Replacing interface residues in a nanobody against a mussel PHD-type domain

The surface this nanobody covers is a patch of short strands, the loops around them and part of a helix, where exposed hydrophobic side chains lie between acidic loops. It belongs to a PHD-type domain-containing protein from Dreissena polymorpha.

Target: MPPKKSNRNNCEDCKKEVGSDDKALVCCVCEKWHHINCQHVPMDDYKFLTKSDDSIQWYCKSCRGASQKLLKMLTLVSKRQDQLEEEVKKYTVD

Starting nanobody: QVQLVESGGGSVQAGGSLRLSCAASGSTISTYYMAWFRQAPGKGREGVAVIYDGPPYFDAVKGRFTISQDNAKNTLYLQMNSLKPEDTAMYYCAAAESINRQVLGLHEELYDYWGQGTQVTVSS

The two are predicted to dock like this:
Amino acid sequence: MPPKKSNRNNCEDCKKEVGSDDKALVCCVCEKWHHINCQHVPMDDYKFLTKSDDSIQWYCKSCRGASQKLLKMLTLVSKRQDQLEEEVKKYTVD
Amino acid sequence: QVQLVESGGGSVQAGGSLRLSCAASGSTISTYYMAWFRQAPGKGREGVAVIYDGPPYFDAVKGRFTISQDNAKNTLYLQMNSLKPEDTAMYYCAAAESINRQVLGLHEELYDYWGQGTQVTVSS
């Protein structure tokens, strides 16, 4: 991971600095800070994450949406493959 | 089972510098999540700097302090520059076996092992 060259750590959601007393998470995909309040992360979920090492990975709302889009695209590709396979069968029967 | 002993504290004039050391024994510090905390008179203990497998974070001191680690000497350091009277506090070295790398590691409840502290006094 590249080292930070700035002494500022701004929340991507509110654009305010993440203070040392703030509860915040770094998204594992975009690698940006997000206050737990800005992302609507309940305190109990935050506490669970703090001691989970790498077994649980957190994604911000934006990166979760991108992952859902990718899964939808893979589903469409799979449907296209099924359609093409069915078309081929029409020409190979009889 | 790591044991931590801080040193390098003392009195210094405002604008001066100090380097704190945290000698570790019983375990190799490279396997721990390491941090510096401080407690000023009448205040709670606050995180100052953290070093672990994530980007370093320096909030309370606005880039004046630098945390570093010498694995060969099993020692954690805090280089403190441009010291101000409000930096007067007891400084503690802390270690944790496990912290999620996505969490801001400056909350004291995340750390399992603590040194006795070393006093830093900055006079005007």

All structures and outcomes here are computed, with no experiment behind them. Numbering runs sequentially along each chain and follows no antibody scheme. Replacements are always in the binder, and each step is built on and compared with the running best, initially the starting nanobody.

Step 1 is Y57F+F58Y+D59E+L110F. In CDR2, Y57 touches target N9 and hydrogen-bonds to the V18 backbone, F58 grazes N7, and D59 has no steady partner. In CDR3, L110 meets target T50 and K51. Predicted binding is weaker. The pose shifts: Y58 takes over the contacts of Y57 and E59 bonds to target N9, but binder F110 and N100 are both off T50. That loss may outweigh the CDR2 gains.

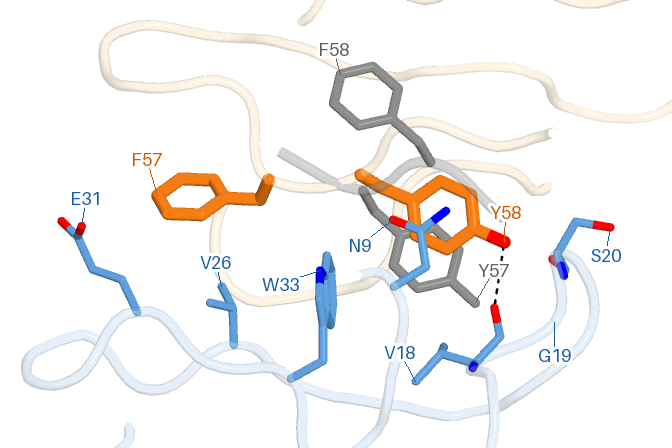
Y57F and F58Y near target N9 and V18, with the old binder overlaid on the new pose; old side chains are gray, new ones orange and target residues blue. Here and below, any dashes link polar atoms that lie close in one sampled model; the text follows the consensus of the predictions, so the two can differ.

Step 2, R101Y+V103W, changes two CDR3 residues. R101 forms a salt bridge with target D54, and V103 sits against Y46 and T50. The modelled interface deteriorates sharply, leaving no reliable pose. Tyrosine cannot supply the charge and tryptophan may be too bulky, so either could be responsible.

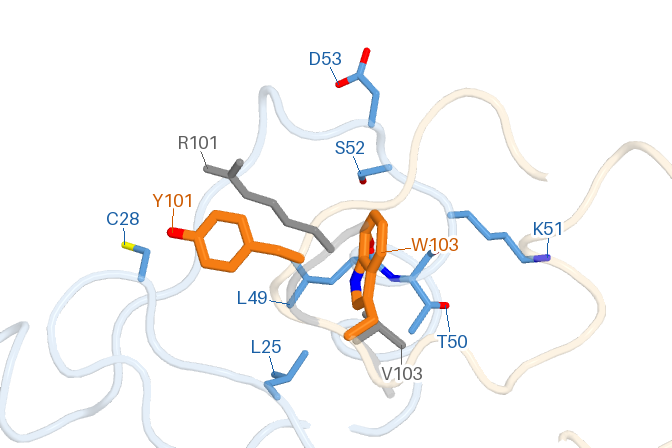
V103W and R101Y near target L25, L49 and T50.

Step 3 tries D59K+N100M. D59 has no regular contact, whereas N100 hydrogen-bonds to target S52 and the backbones of L49, T50, D53 and I56. The pair is predicted to be harmful. K59 finds no partner and M100 only rests on L49, probably because methionine cannot reproduce the amide's hydrogen bonds.

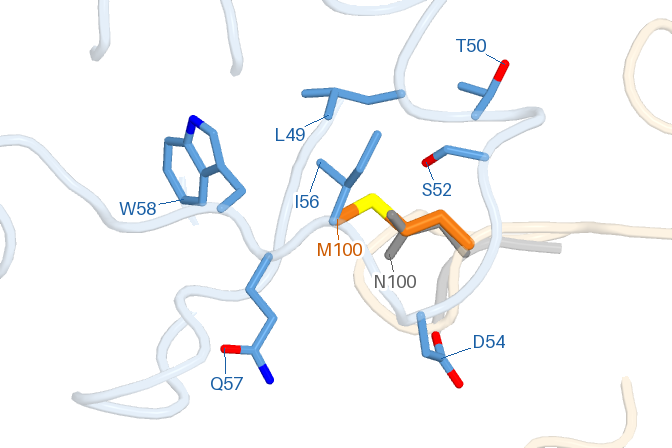
N100M beside target L49, S52 and I56.

Step 4 is Y57R+V103P, replacing the tyrosine at target N9 and V18 and the valine at Y46 and T50. This is predicted to diminish binding, and the placement becomes uncertain. Proline may distort CDR3, though the arginine could also contribute.

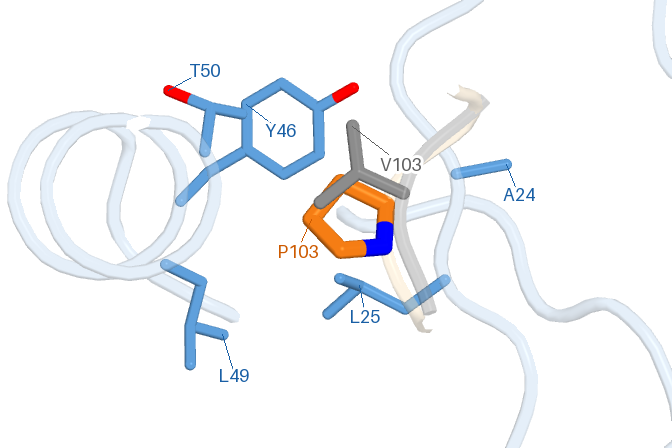
V103P near target L25, Y46 and T50.

Step 5 brings Q102V+D112Y. In CDR3, Q102 pairs backbone to backbone with target V26, hydrogen-bonds to the V26 and W58 backbones, and lies against C28, Q57 and W58. D112 forms a salt bridge with target K51. Predicted binding weakens, with no dependable pose. Removing polar groups from two contacts is a plausible cause.

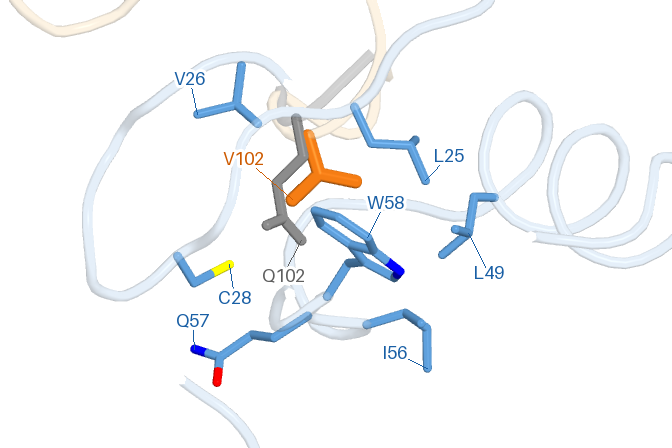
Q102V beside target V26, C28 and W58.

In step 6, P55K+L110Y replaces a CDR2 proline without steady contacts and the leucine at target T50 and K51. The pair is predicted to be very damaging. No trustworthy pose remains to show whether loop shape or added bulk is the problem.

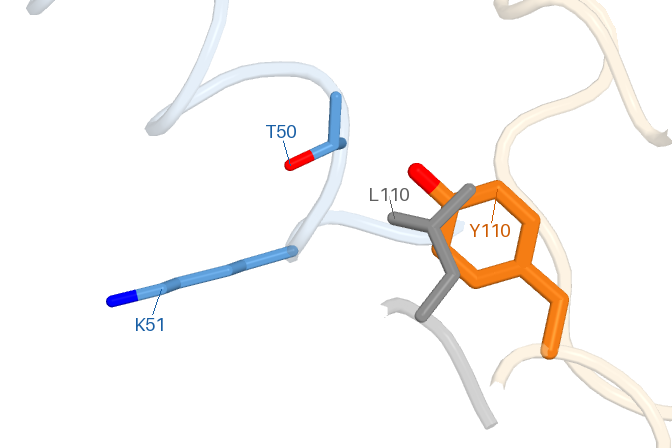
L110Y beside target T50 and K51.

Step 7 is S98P+I99L+Q102A+L110M, all in CDR3. S98 brushes target K51 and D53, I99 brushes T50 and D53, Q102 bonds to V26 and W58, and L110 rests on T50. Predicted binding is much weaker and the pose is unresolved. Losing the glutamine amide and constraining the loop with proline are both candidate explanations.

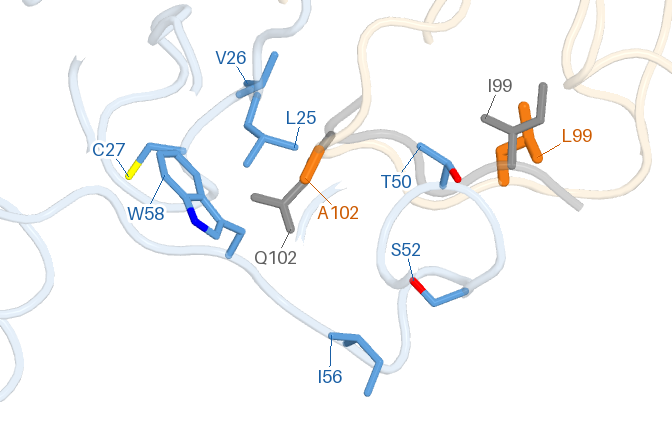
Q102A and I99L near target V26, T50 and W58.

Step 8 combines P55A+Y57K+L106S+D112E. P55 has no partner, Y57 meets target N9 and V18, L106 in CDR3 skims S20, and D112 pairs with K51. The set is predicted to be harmless. S106 now hydrogen-bonds to the S20 backbone, while K57 makes only slight contact and E112 loses the salt bridge. Gains and losses may cancel, and the running best stays.

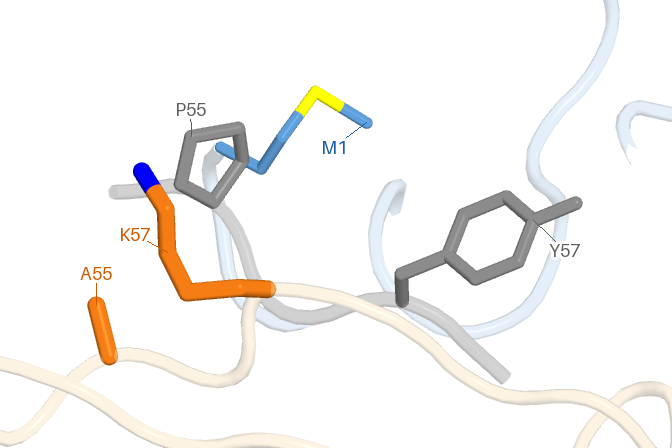
Y57K and P55A near target M1, with the old binder overlaid on the new pose.

Step 9 is D53L+Y57N. The binder's D53, in CDR2, touches nothing consistently, and Y57 touches target N9 and V18. Predicted binding is about the same, and neither replacement is kept. N57 only grazes target R8, but binder F58 moves onto N9 and V18, perhaps compensating for the tyrosine.

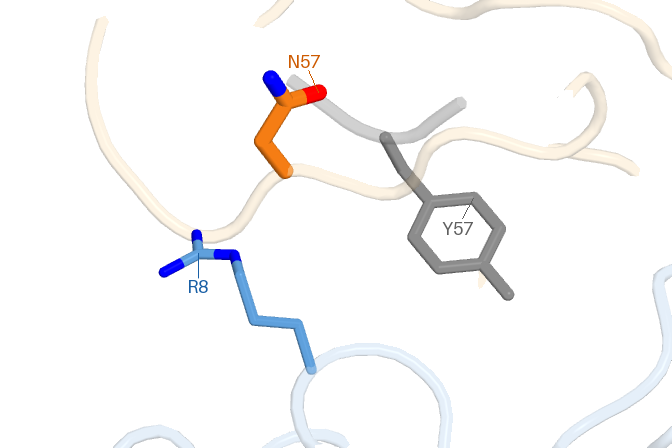
Y57N near target R8, with the old binder overlaid on the new pose.

Step 10 makes I99D+L104W in CDR3. I99 lightly touches target T50 and D53, and L104 lies against S20 and W33. The pair is predicted to be severely harmful, and no credible pose emerges. Aspartate may be repelled by the target's D53 and D54, and tryptophan may crowd W33.

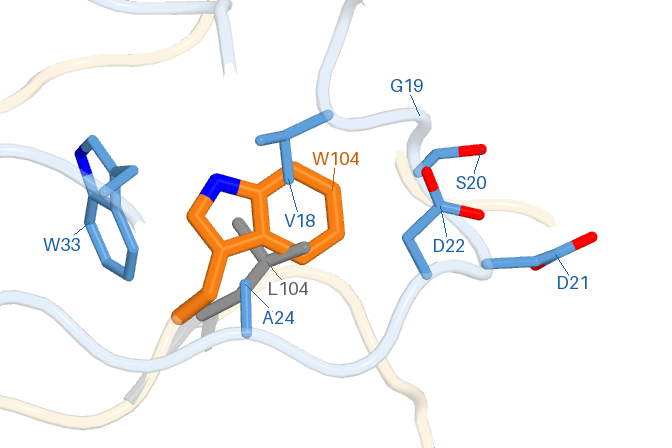
L104W beside target S20, A24 and W33.

Step 11 is P56R+V103I+E109A+L110F. P56 in CDR2 grazes target K4, E109 in CDR3 grazes K51, and V103 and L110 both contact T50. The modelled interface deteriorates badly. With four changes and an uncertain pose, the contacts offer no explanation.

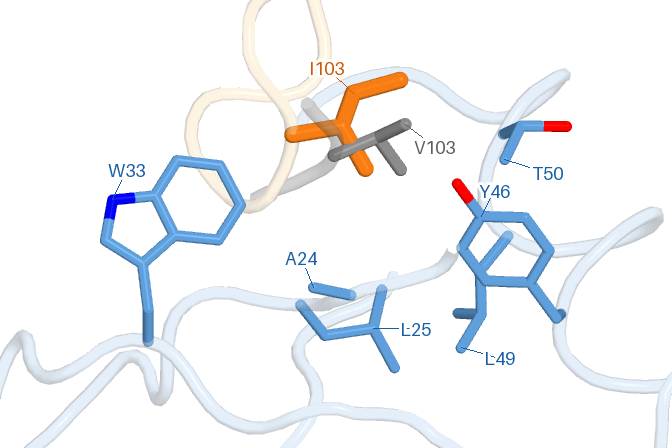
V103I near target L25, Y46 and L49.

Step 12, I99L+L106T, replaces residues that only brush the target, I99 at T50 and D53 and L106 at S20. This is predicted to boost binding, and both enter the running best. L99 remains peripheral, while T106 sits against S20 and hydrogen-bonds to its backbone. Binder V103 also reaches target L25, and F58 replaces Y57 at N9. A small hydroxyl side chain seems to suit the S20 loop, although serine made the same bond without a net gain, and neither replacement is tested alone.

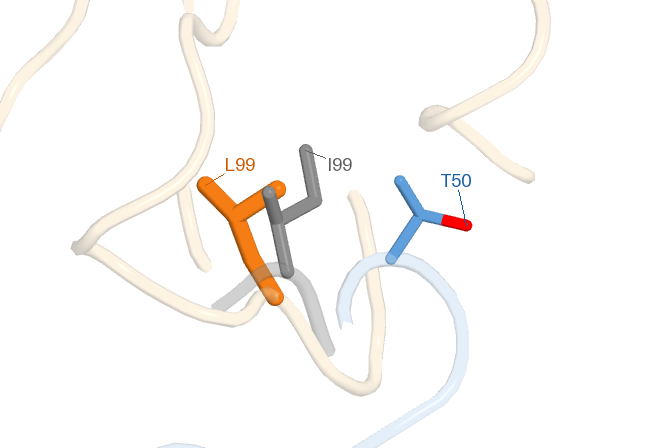
I99L near target T50.

Step 13 is Y57L+F58E+Q102Y+H107S. Y57 now touches target P3, F58 covers N9, G19 and S20, Q102 bonds to V26 and W58, and H107 in CDR3 meets D21 and the D22 backbone. The set is predicted to be highly damaging, with no settled pose. Disturbing several contacts together, and putting glutamate near an acidic loop, could explain it.

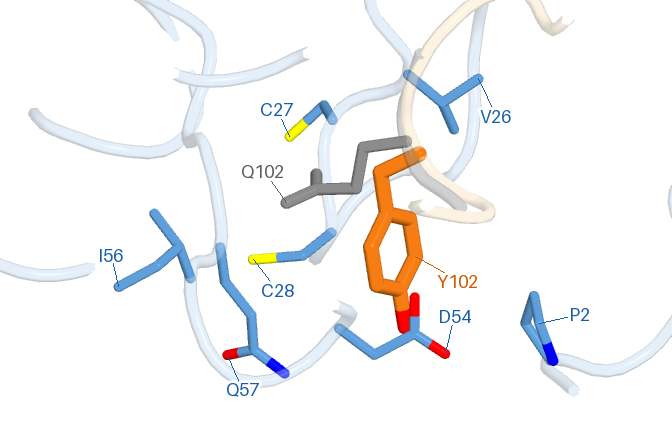
Q102Y near target V26, C28 and Q57.

Step 14 tries D59T+Q102F. D59 now has a backbone hydrogen bond to target N9, and Q102 still engages V26, Q57 and W58. The modelled interface improves, so both are carried forward. T59 keeps the N9 bond, while F102 retains the V26 backbone pairing and lies against C28 and Q57, without the amide bonds. Binder F58 gains target W33, and framework G47 bonds to S20. The benefit may come from this settling around CDR2, but the pair is not separated.

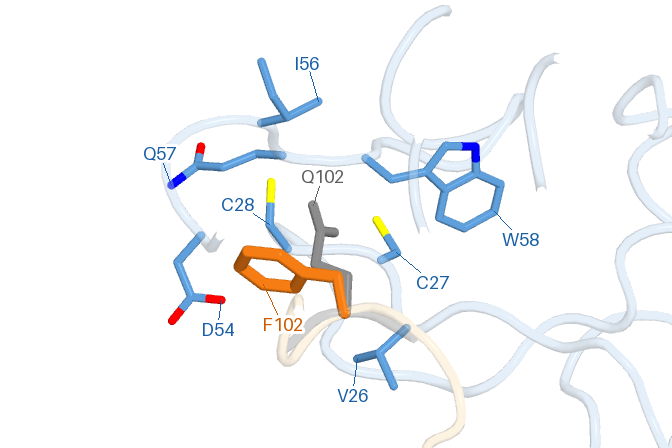
Q102F beside target V26, C28 and Q57.

Step 15 is T59D+L110E. T59 bonds to target N9 through its backbone, and L110 now only skims T50. Predicted binding is far weaker, and the pose cannot be trusted. Earlier designs accommodate D59, which casts suspicion on E110, though two extra negative charges near acidic loops may act together.

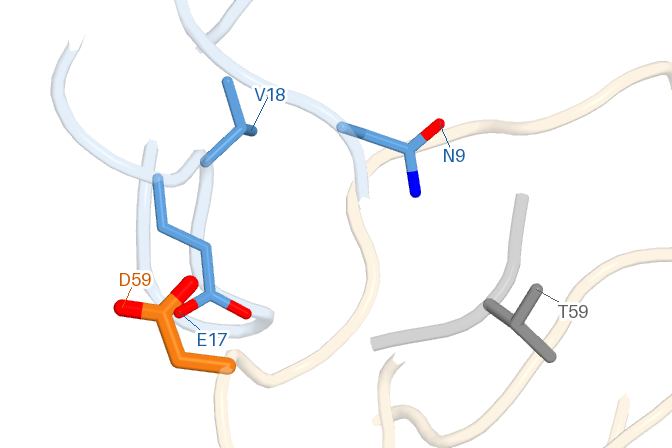
T59D near target N9, E17 and V18, with the variant overlaid on the earlier pose.

Step 16 makes Y52K+Y57L+S98N+F102Q. Y52 in CDR2 grazes target W33, Y57 touches P3, S98 grazes D53, and F102 meets V26, C28 and Q57. The set is predicted to be advantageous and becomes the running best. Q102 recovers its hydrogen bonds to the V26 and W58 backbones, while K52, L57 and N98 lightly touch target D54, W33 and T50, respectively. The restored amide and a positive charge near D54 plausibly help, but neither is isolated.

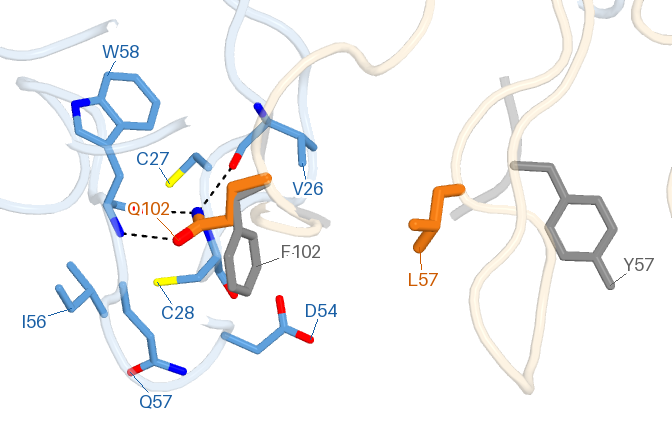
F102Q and Y57L, with target V26, Q57 and W58.

Step 17 is L99H+R101N+T106H+L110F. L99 brushes target T50, D53 and D54, R101 holds its salt bridge to D54, T106 bonds to S20, and L110 skims T50. This is predicted to diminish binding greatly. H99 grazes target S52, F110 rests on T50, and H106 trades the S20 hydrogen bond for one to D22. N101 has no steady contact, making the lost salt bridge a likely contributor.

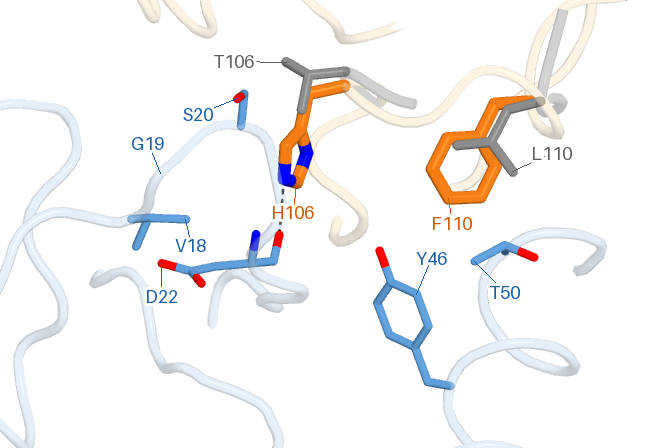
T106H and L110F near target S20, D22 and T50.

The best design overall comes from step 16 and carries Y52K+Y57L+D59T+S98N+I99L+L106T. Its interface is modelled with confidence, and its predicted binding is much stronger than at the start.

Final nanobody: QVQLVESGGGSVQAGGSLRLSCAASGSTISTYYMAWFRQAPGKGREGVAVIKDGPPLFTAVKGRFTISQDNAKNTLYLQMNSLKPEDTAMYYCAAAENLNRQVLGTHEELYDYWGQGTQVTVSS

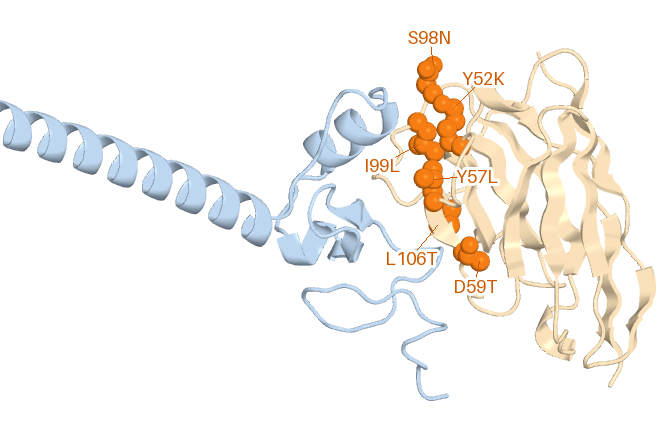
The whole final complex, with the target pale blue, the binder pale orange and side chains that differ from the start as orange spheres.

The predictions favor a binder whose CDR3 carries the interface. They favor an amide at binder 100 for target S52 and nearby backbone, a positive charge at 101 for D54, and glutamine at 102 for the V26 and W58 backbones, although phenylalanine is also accommodated. Modest aliphatic side chains suit the hydrophobic patch, with V103 against target L25, Y46, L49 and T50, and L104 against A24 and W33. The target's S20 to D22 loop takes polar partners, here T106 and H107. In CDR2, aromatic F58 covers target N9 and W33, while position 57 accepts varied side chains.

The predictions argue against bulk at binder 103 or 104, proline in CDR3, added negative charge near the acidic loops, and loss of the polar groups at 100 and 101. Every set replacing L110 also fares worse. Since all replacements come in groups, these preferences remain inferences.